Designing a nanobody against a Spo0A C-terminal domain protein

This site poses a problem of mixed chemistry: its helices present nonpolar side chains beside charged ones, and a binder must cover the former without stranding the latter away from water. The target is a sporulation initiation factor Spo0A C-terminal domain-containing protein from Lachnospiraceae.

Target sequence: MNPEKKQKIEKNLRIIAKREGITPEEVKSEIGRAVSYAMKSSDPKVQHFWNSFPCEGDSPTVEEVIAYLAEKLSKEIW

Starting nanobody: QVQLQESGGGLVQPGGSLRLSCAASGTSVSSLFMGWYRQAPGKERELVASIFSNYIKDYAESVEGRFTISRDNVKNTLYLQMNSLKPEDTAMYYCRDFLSDSWGQGTQVTVSS

This is the structural model for those sequences.
Amino acid sequence: MNPEKKQKIEKNLRIIAKREGITPEEVKSEIGRAVSYAMKSSDPKVQHFWNSFPCEGDSPTVEEVIAYLAEKLSKEIW
Amino acid sequence: QVQLQESGGGLVQPGGSLRLSCAASGTSVSSLFMGWYRQAPGKERELVASIFSNYIKDYAESVEGRFTISRDNVKNTLYLQMNSLKPEDTAMYYCRDFLSDSWGQGTQVTVSS
């Protein structure tokens, strides 16, 4: 992942954490749980989304999901 | 399959407020990433606001500071609070679940004096 994008994401996570009164690690953990839950969806379109997701490791990281979705938001409707 | 139903649209005067709702239902209701779009007559559909995991919210520049997106995970309902409405906000508003690529049928918002 682009280091500049990673730093921006980490900054946003800190802003969220301050607002919520928890640590940035807790915010990232909660998002990770939400991502994991969504990856278990039985909806075929959701499964296709995850199967085509570009990740470097065996599964997407929270940062990778955030970066990918931010890029998709700046594009046309899917 | 996720099903989405918008409500809360209507006719309002400039400066007024409306709250849109989008009820999500279906076999696998996992609303990780949702958003509100709008389409005015003769214009392309545009993203107005999005929410990721209840924490990460993003807004079109034209509505920043006036609109607030939120989600109630217990009710599986997405909201758009629209304040300080302007005639330019007149459009059909649609909710979308990005992962399932599901759309609602839309709710009309008309801002007119």

All structures and verdicts here come from prediction and scoring, with no affinity measured. Residues are numbered sequentially along each chain, not by an antibody scheme. Each candidate changes the nanobody, whose binding loops are CDR1, CDR2 and CDR3, and is compared with the reference, the best design so far.

1. Serine in place of Arg96, in CDR3, leaves the score about level, and the starting design remains the reference. Arginine only grazes target Ile77 and Trp78, and serine makes no lasting contact, so there seems to be little to lose.

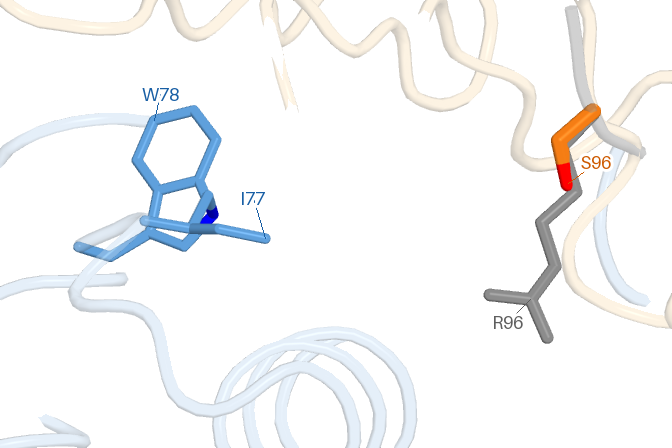
Serine in place of Arg96 near target Ile77 and Trp78, with the old side chain gray, the new orange and the target blue. Each close-up shows one of several predicted models, with close polar atoms joined by dashes; the text goes by what most predictions agree on, which may be fewer bonds.

2. With threonine in place of Ser53, in CDR2, the candidate is predicted to bind better and becomes the reference. Serine skims target Ile31 and Ala34, whereas threonine settles against Ile31, plausibly through its extra methyl group. Binder Val29 also gains contact with target Tyr37.

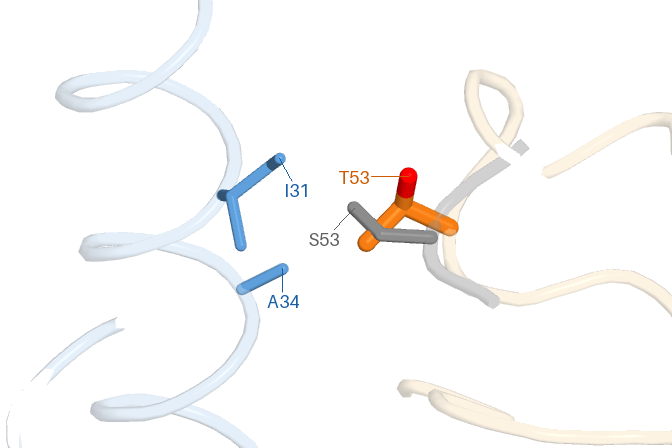
Threonine in place of Ser53, with target Ile31 and Ala34.

3. Isoleucine in place of Phe98, in CDR3, is inferior by the score. The ring rests on target Leu73, while isoleucine only brushes Leu73 and Ile77, and binder Leu99 loses target Val46. The shorter, branched side chain probably lacks the necessary reach.

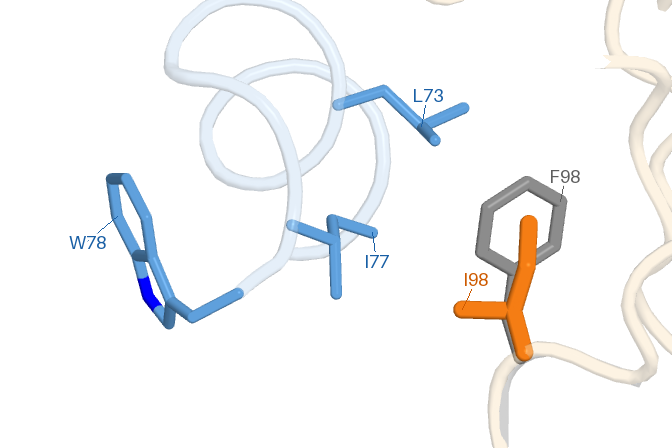
Isoleucine in place of Phe98, with target Leu73, Ile77 and Trp78.

4. Aspartate in place of Tyr55, in CDR2, is predicted to bind far worse. Tyrosine lies against target Ile16, Glu20, Val27, Glu30 and Ile31, with a backbone hydrogen bond to Arg19. The candidate cannot be placed reliably, probably because it removes a broad ring and brings negative charge near two glutamates.

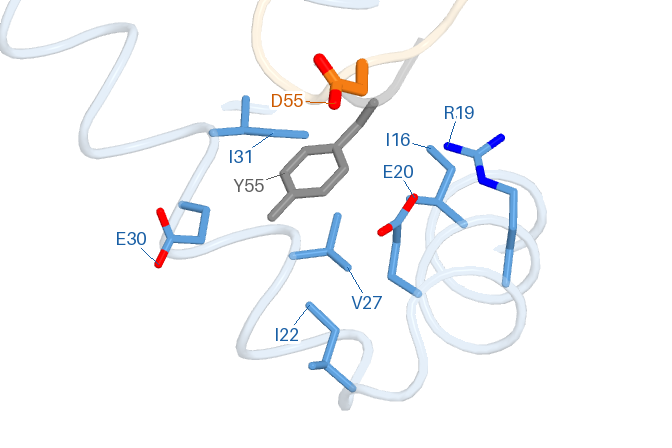
Aspartate in place of Tyr55, overlaid on the earlier pose, with target Ile16, Glu20, Glu30 and Ile31.

5. Methionine in place of Phe33, in CDR1, is superior by the score and joins Thr53 in the reference. It keeps the ring's contacts with target Leu69 and Leu73 and adds Trp78. A flexible nonpolar chain may follow this surface more closely than a rigid ring.

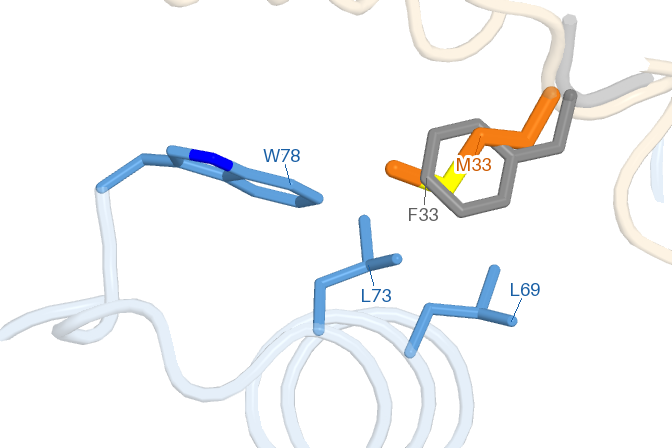
Methionine in place of Phe33, with target Leu69, Leu73 and Trp78.

6. This candidate has leucine in place of Phe52, in CDR2, and tyrosine in place of Phe98, and is predicted to bind worse. Phe52 spans target Ile31, Val65, Ile66, Leu69 and Trp78; leucine keeps only Leu69. Tyr98 gives up target Leu73, while binder Met33 and Asp58 lose target Trp78 and Lys75, respectively. Either change could be responsible.

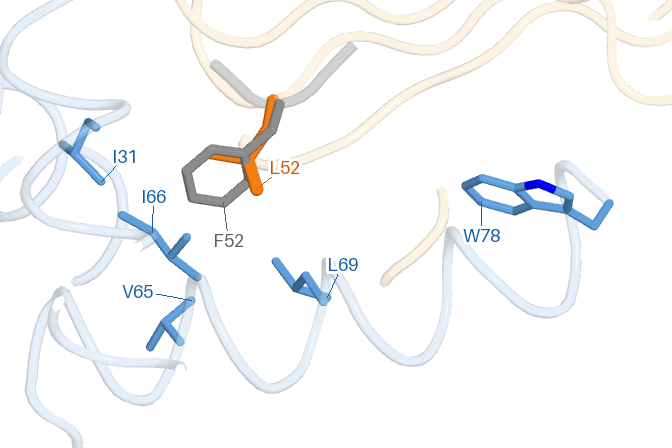
Leucine in place of Phe52, with target Ile31, Val65, Ile66, Leu69 and Trp78.

7. Leucine in place of Phe52, now with asparagine in place of Ser100 in CDR3, is far inferior by the score. Asparagine meets target Val46 more fully than serine does, but leucine scarcely reaches target Leu69. The nanobody shifts: its Met33 leaves target Leu73 and Trp78, and its Tyr55 trades target Ile16 for Ile22. The lost packing apparently outweighs the gains.

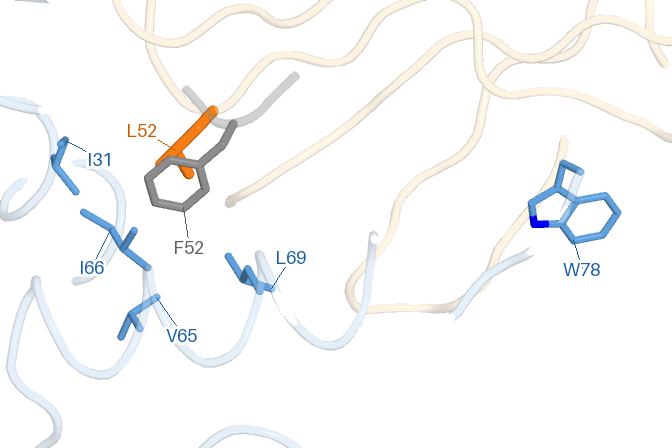
Leucine in place of Phe52, shown with target Ile31, Leu69 and Trp78.

8. With serine in place of Arg96 and phenylalanine in place of Leu99, both in CDR3, predicted binding is far worse. Leu99 nestles against target Val46, Phe49 and Trp50, Arg96 has no stable partner, and the candidate has no dependable placement. Since Ser96 alone is neutral in the starting design, the likelier cause is a ring too bulky for leucine's niche.

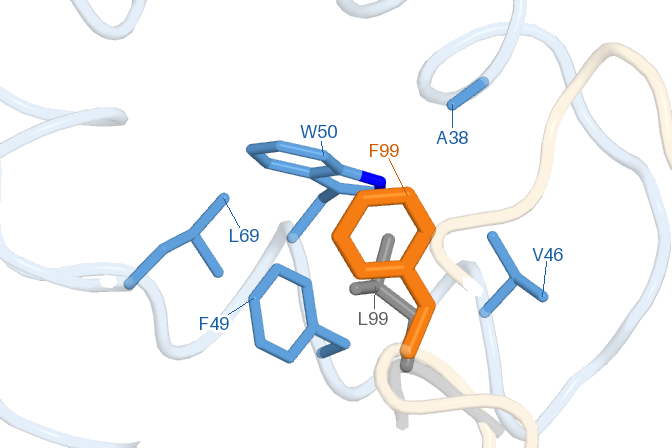
Phenylalanine in place of Leu99, with target Val46, Phe49 and Trp50.

9. Proline in place of Phe52 is far inferior by the score, and no trustworthy complex emerges. Proline removes the ring that bridges target Ile31 and the patch around Leu69. It also restricts the backbone, which may distort CDR2.

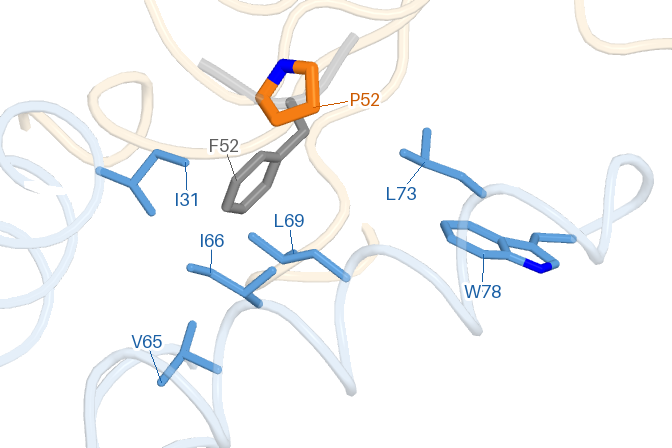
Proline in place of Phe52, with target Ile31, Val65 and Leu69.

10. Threonine in place of Asp58, in CDR2, is predicted to bind worse. Aspartate touches target Lys75 and Trp78 and forms a salt bridge with the lysine; uncharged threonine holds neither. Binder Met33 and Phe52 also lose Trp78, suggesting that aspartate helps organize this end of the target.

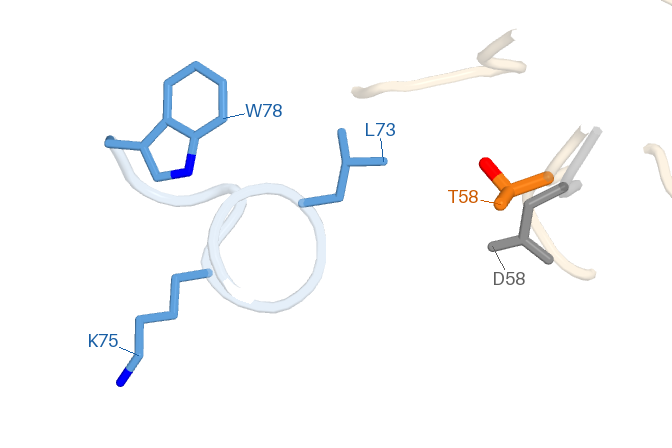
Threonine in place of Asp58, with target Lys75 and Trp78.

11. Lysine in place of Val29, in CDR1, together with glutamate in place of Tyr55, is far inferior by the score. The binding mode becomes uncertain. Valine only brushes target Tyr37, whereas Tyr55 packs widely and hydrogen-bonds to target Glu30. Lost packing and charge repulsion would echo candidate 4, though the lysine may contribute.

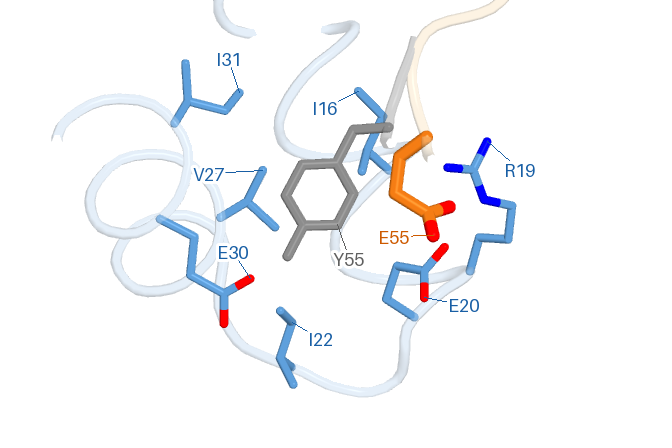
Glutamate in place of Tyr55, overlaid on the earlier pose, with target Arg19, Glu20 and Glu30.

12. A candidate with arginine in place of Ser50, in CDR2, and tyrosine in place of Leu99 is predicted to bind far worse. It finds no convincing placement. Serine just reaches target Lys75, which could repel arginine, and tyrosine could crowd target Val46, Phe49 and Trp50. The two effects cannot be separated.

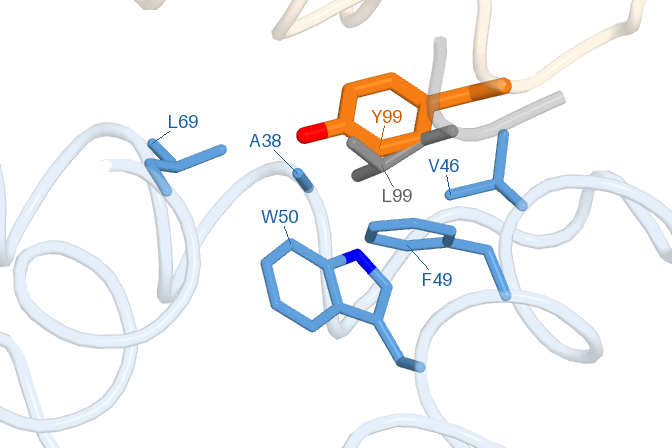
Tyrosine in place of Leu99, with target Val46, Phe49 and Trp50.

13. Methionine in place of Ser28, in CDR1, scores about the same and is not kept. Serine lightly touches target Tyr37 and methionine finds no steady partner, so the added nonpolar surface apparently goes unused.

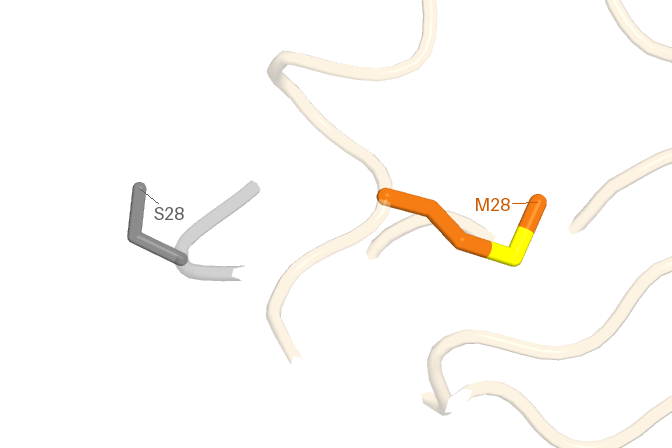
Methionine in place of Ser28, with the old binder overlaid on the new pose.

14. Isoleucine in place of Tyr55 is predicted to bind far worse. Of tyrosine's target partners only Glu30 remains, and both hydrogen bonds disappear. Binder Leu47 and Thr53 gain target Ile77 and Ala34, respectively, but binder Phe52 and Ile56 lose target Trp78, and binder Asp58 loses target Lys75. Nonpolar character alone seems insufficient here.

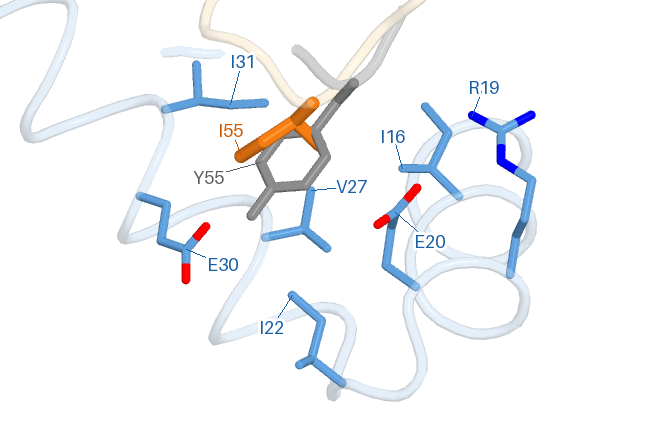
Isoleucine in place of Tyr55, with target Ile16, Val27, Glu30 and Ile31.

15. Tryptophan in place of Leu32, in CDR1, with histidine in place of Thr53, is far inferior by the score. On the target, position 32 moves from Ala34, Val35 and Trp50 to Val27, Glu30 and Ile31, and position 53 from Ile31 to Ile16 and Glu20. Binder Phe52 exchanges target Val65 and Leu69 for Ile16. The larger side chains may force this displacement.

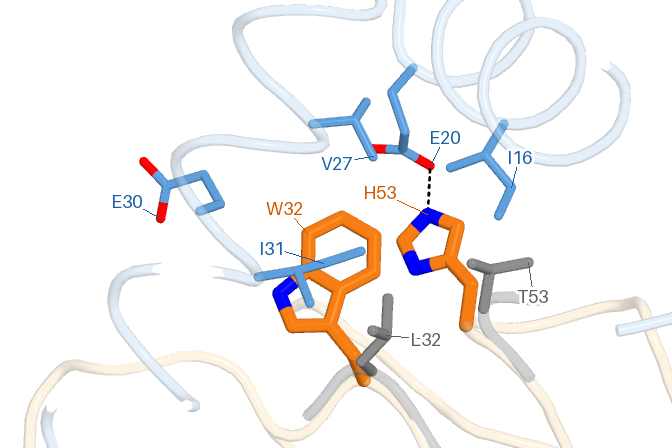
Tryptophan in place of Leu32 and histidine in place of Thr53, with the old binder overlaid on the new pose near target Ile16, Glu20 and Ile31.

16. With threonine in place of Val29 and glutamine in place of Leu32, the nanobody is predicted to bind far worse, and its position is unresolved. Valine is marginal at target Tyr37, but leucine covers target Ala34, Val35 and Trp50. A polar amide probably suits that patch poorly, although neither change is tested alone.

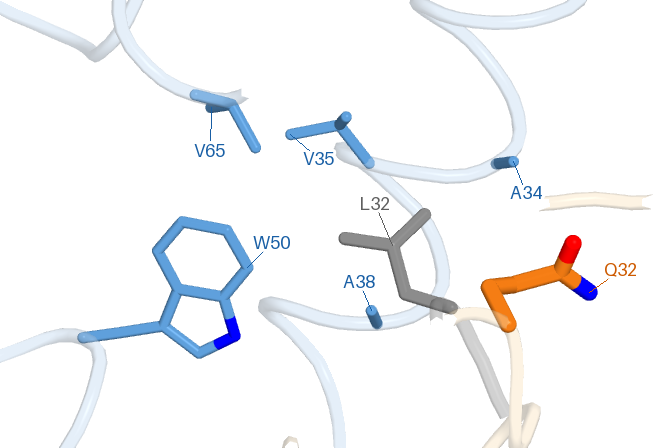
Glutamine in place of Leu32, overlaid on the earlier pose, with target Ala34, Val35 and Trp50.

17. Isoleucine in place of Phe52 and proline in place of Tyr55 make a candidate far inferior by the score. Isoleucine merely grazes target Leu69, and proline keeps only the backbone hydrogen bond to target Arg19. Binder Ile56 picks up target Ile31, apparently little compensation for two lost rings.

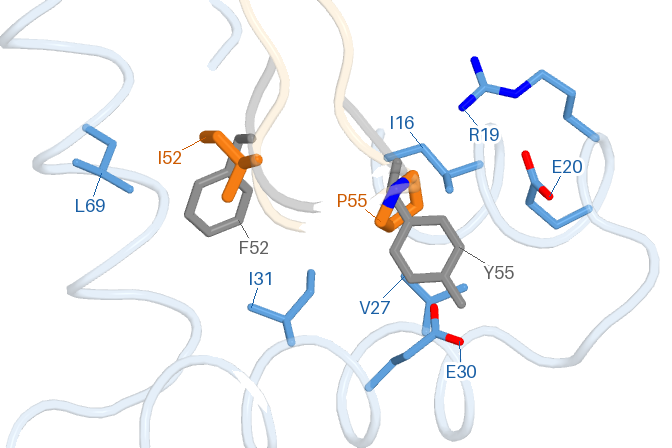
Isoleucine in place of Phe52 and proline in place of Tyr55, with target Arg19, Ile31 and Leu69.

18. Tyrosine in place of Ser30, in CDR1, with leucine in place of Phe52, is predicted to bind better, and both enter the reference. Serine has no lasting contact, while tyrosine lies across target Ala34, Tyr37 and Ala38. Leucine keeps just Leu69 and Trp78 of phenylalanine's target partners. Given candidates 6 and 7, the new ring plausibly outweighs a loss at position 52, but neither change is isolated.

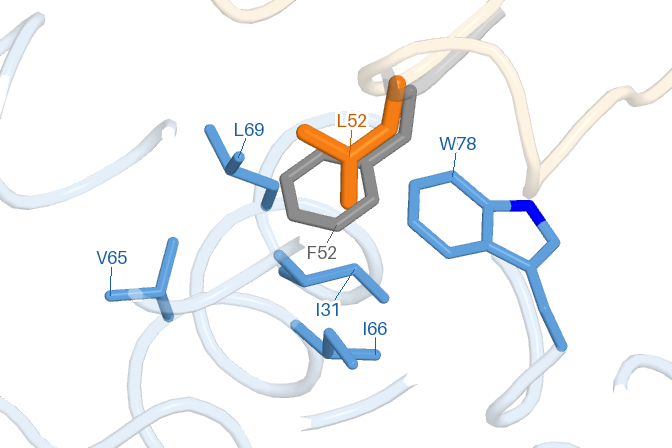
Leucine in place of Phe52, alongside target Ile31, Leu69 and Trp78.

19. Threonine in place of Asp58, tried on this new reference, is again inferior by the score. The salt bridge to target Lys75 disappears, threonine only skims target Leu73, and binder positions 33, 52 and 58 all lose target Trp78. The repetition supports an organizing role for aspartate.

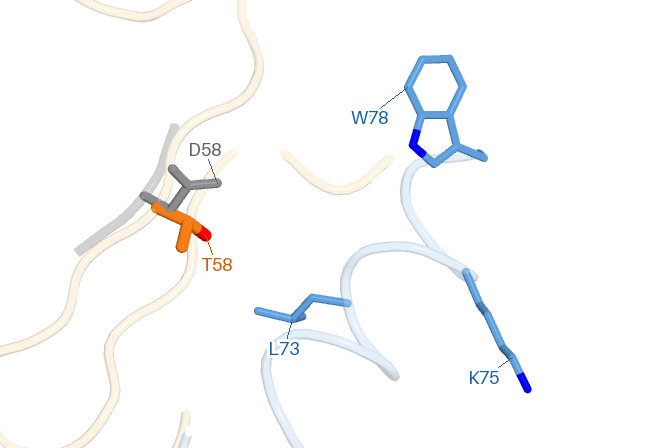
Threonine in place of Asp58, with target Leu73, Lys75 and Trp78.

The best design is candidate 18, which carries Tyr30, Met33, Leu52 and Thr53. Its interface is modelled with confidence, and it is predicted to bind far better than the start.

Final sequence: QVQLQESGGGLVQPGGSLRLSCAASGTSVYSLMMGWYRQAPGKERELVASILTNYIKDYAESVEGRFTISRDNVKNTLYLQMNSLKPEDTAMYYCRDFLSDSWGQGTQVTVSS

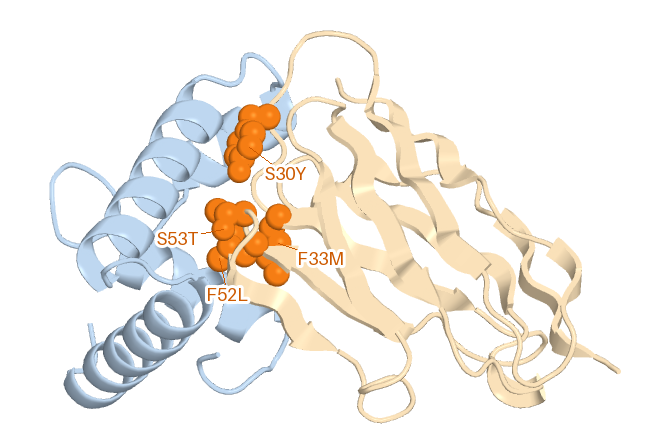
The final complex, with the target pale blue, the nanobody pale orange and the changed side chains as orange spheres.

The predictions favor broad nonpolar coverage supported by well-placed polar bonds. In CDR2, they favor Tyr55, whose ring packs among target Ile16, Val27 and Ile31 and which hydrogen-bonds to target Arg19 and Glu30. They also favor a small threonine at 53 against target Ile31, and an acidic Asp58 facing target Lys75.

Around target Leu69, Leu73 and Trp78, the preferred binder residues are a flexible methionine at 33, phenylalanine at 98, and phenylalanine or leucine at 52. That leucine succeeds only alongside binder Tyr30, which extends coverage over target Tyr37. Leucines at binder positions 32 and 99 suit the patches beside target Trp50.

The predictions argue against acidic or smaller aliphatic residues at 55, proline at 52 and loss of the charge at 58. Less certainly, because the evidence comes from paired changes, they also disfavor aromatic rings at 99 and bulky or polar side chains at 32.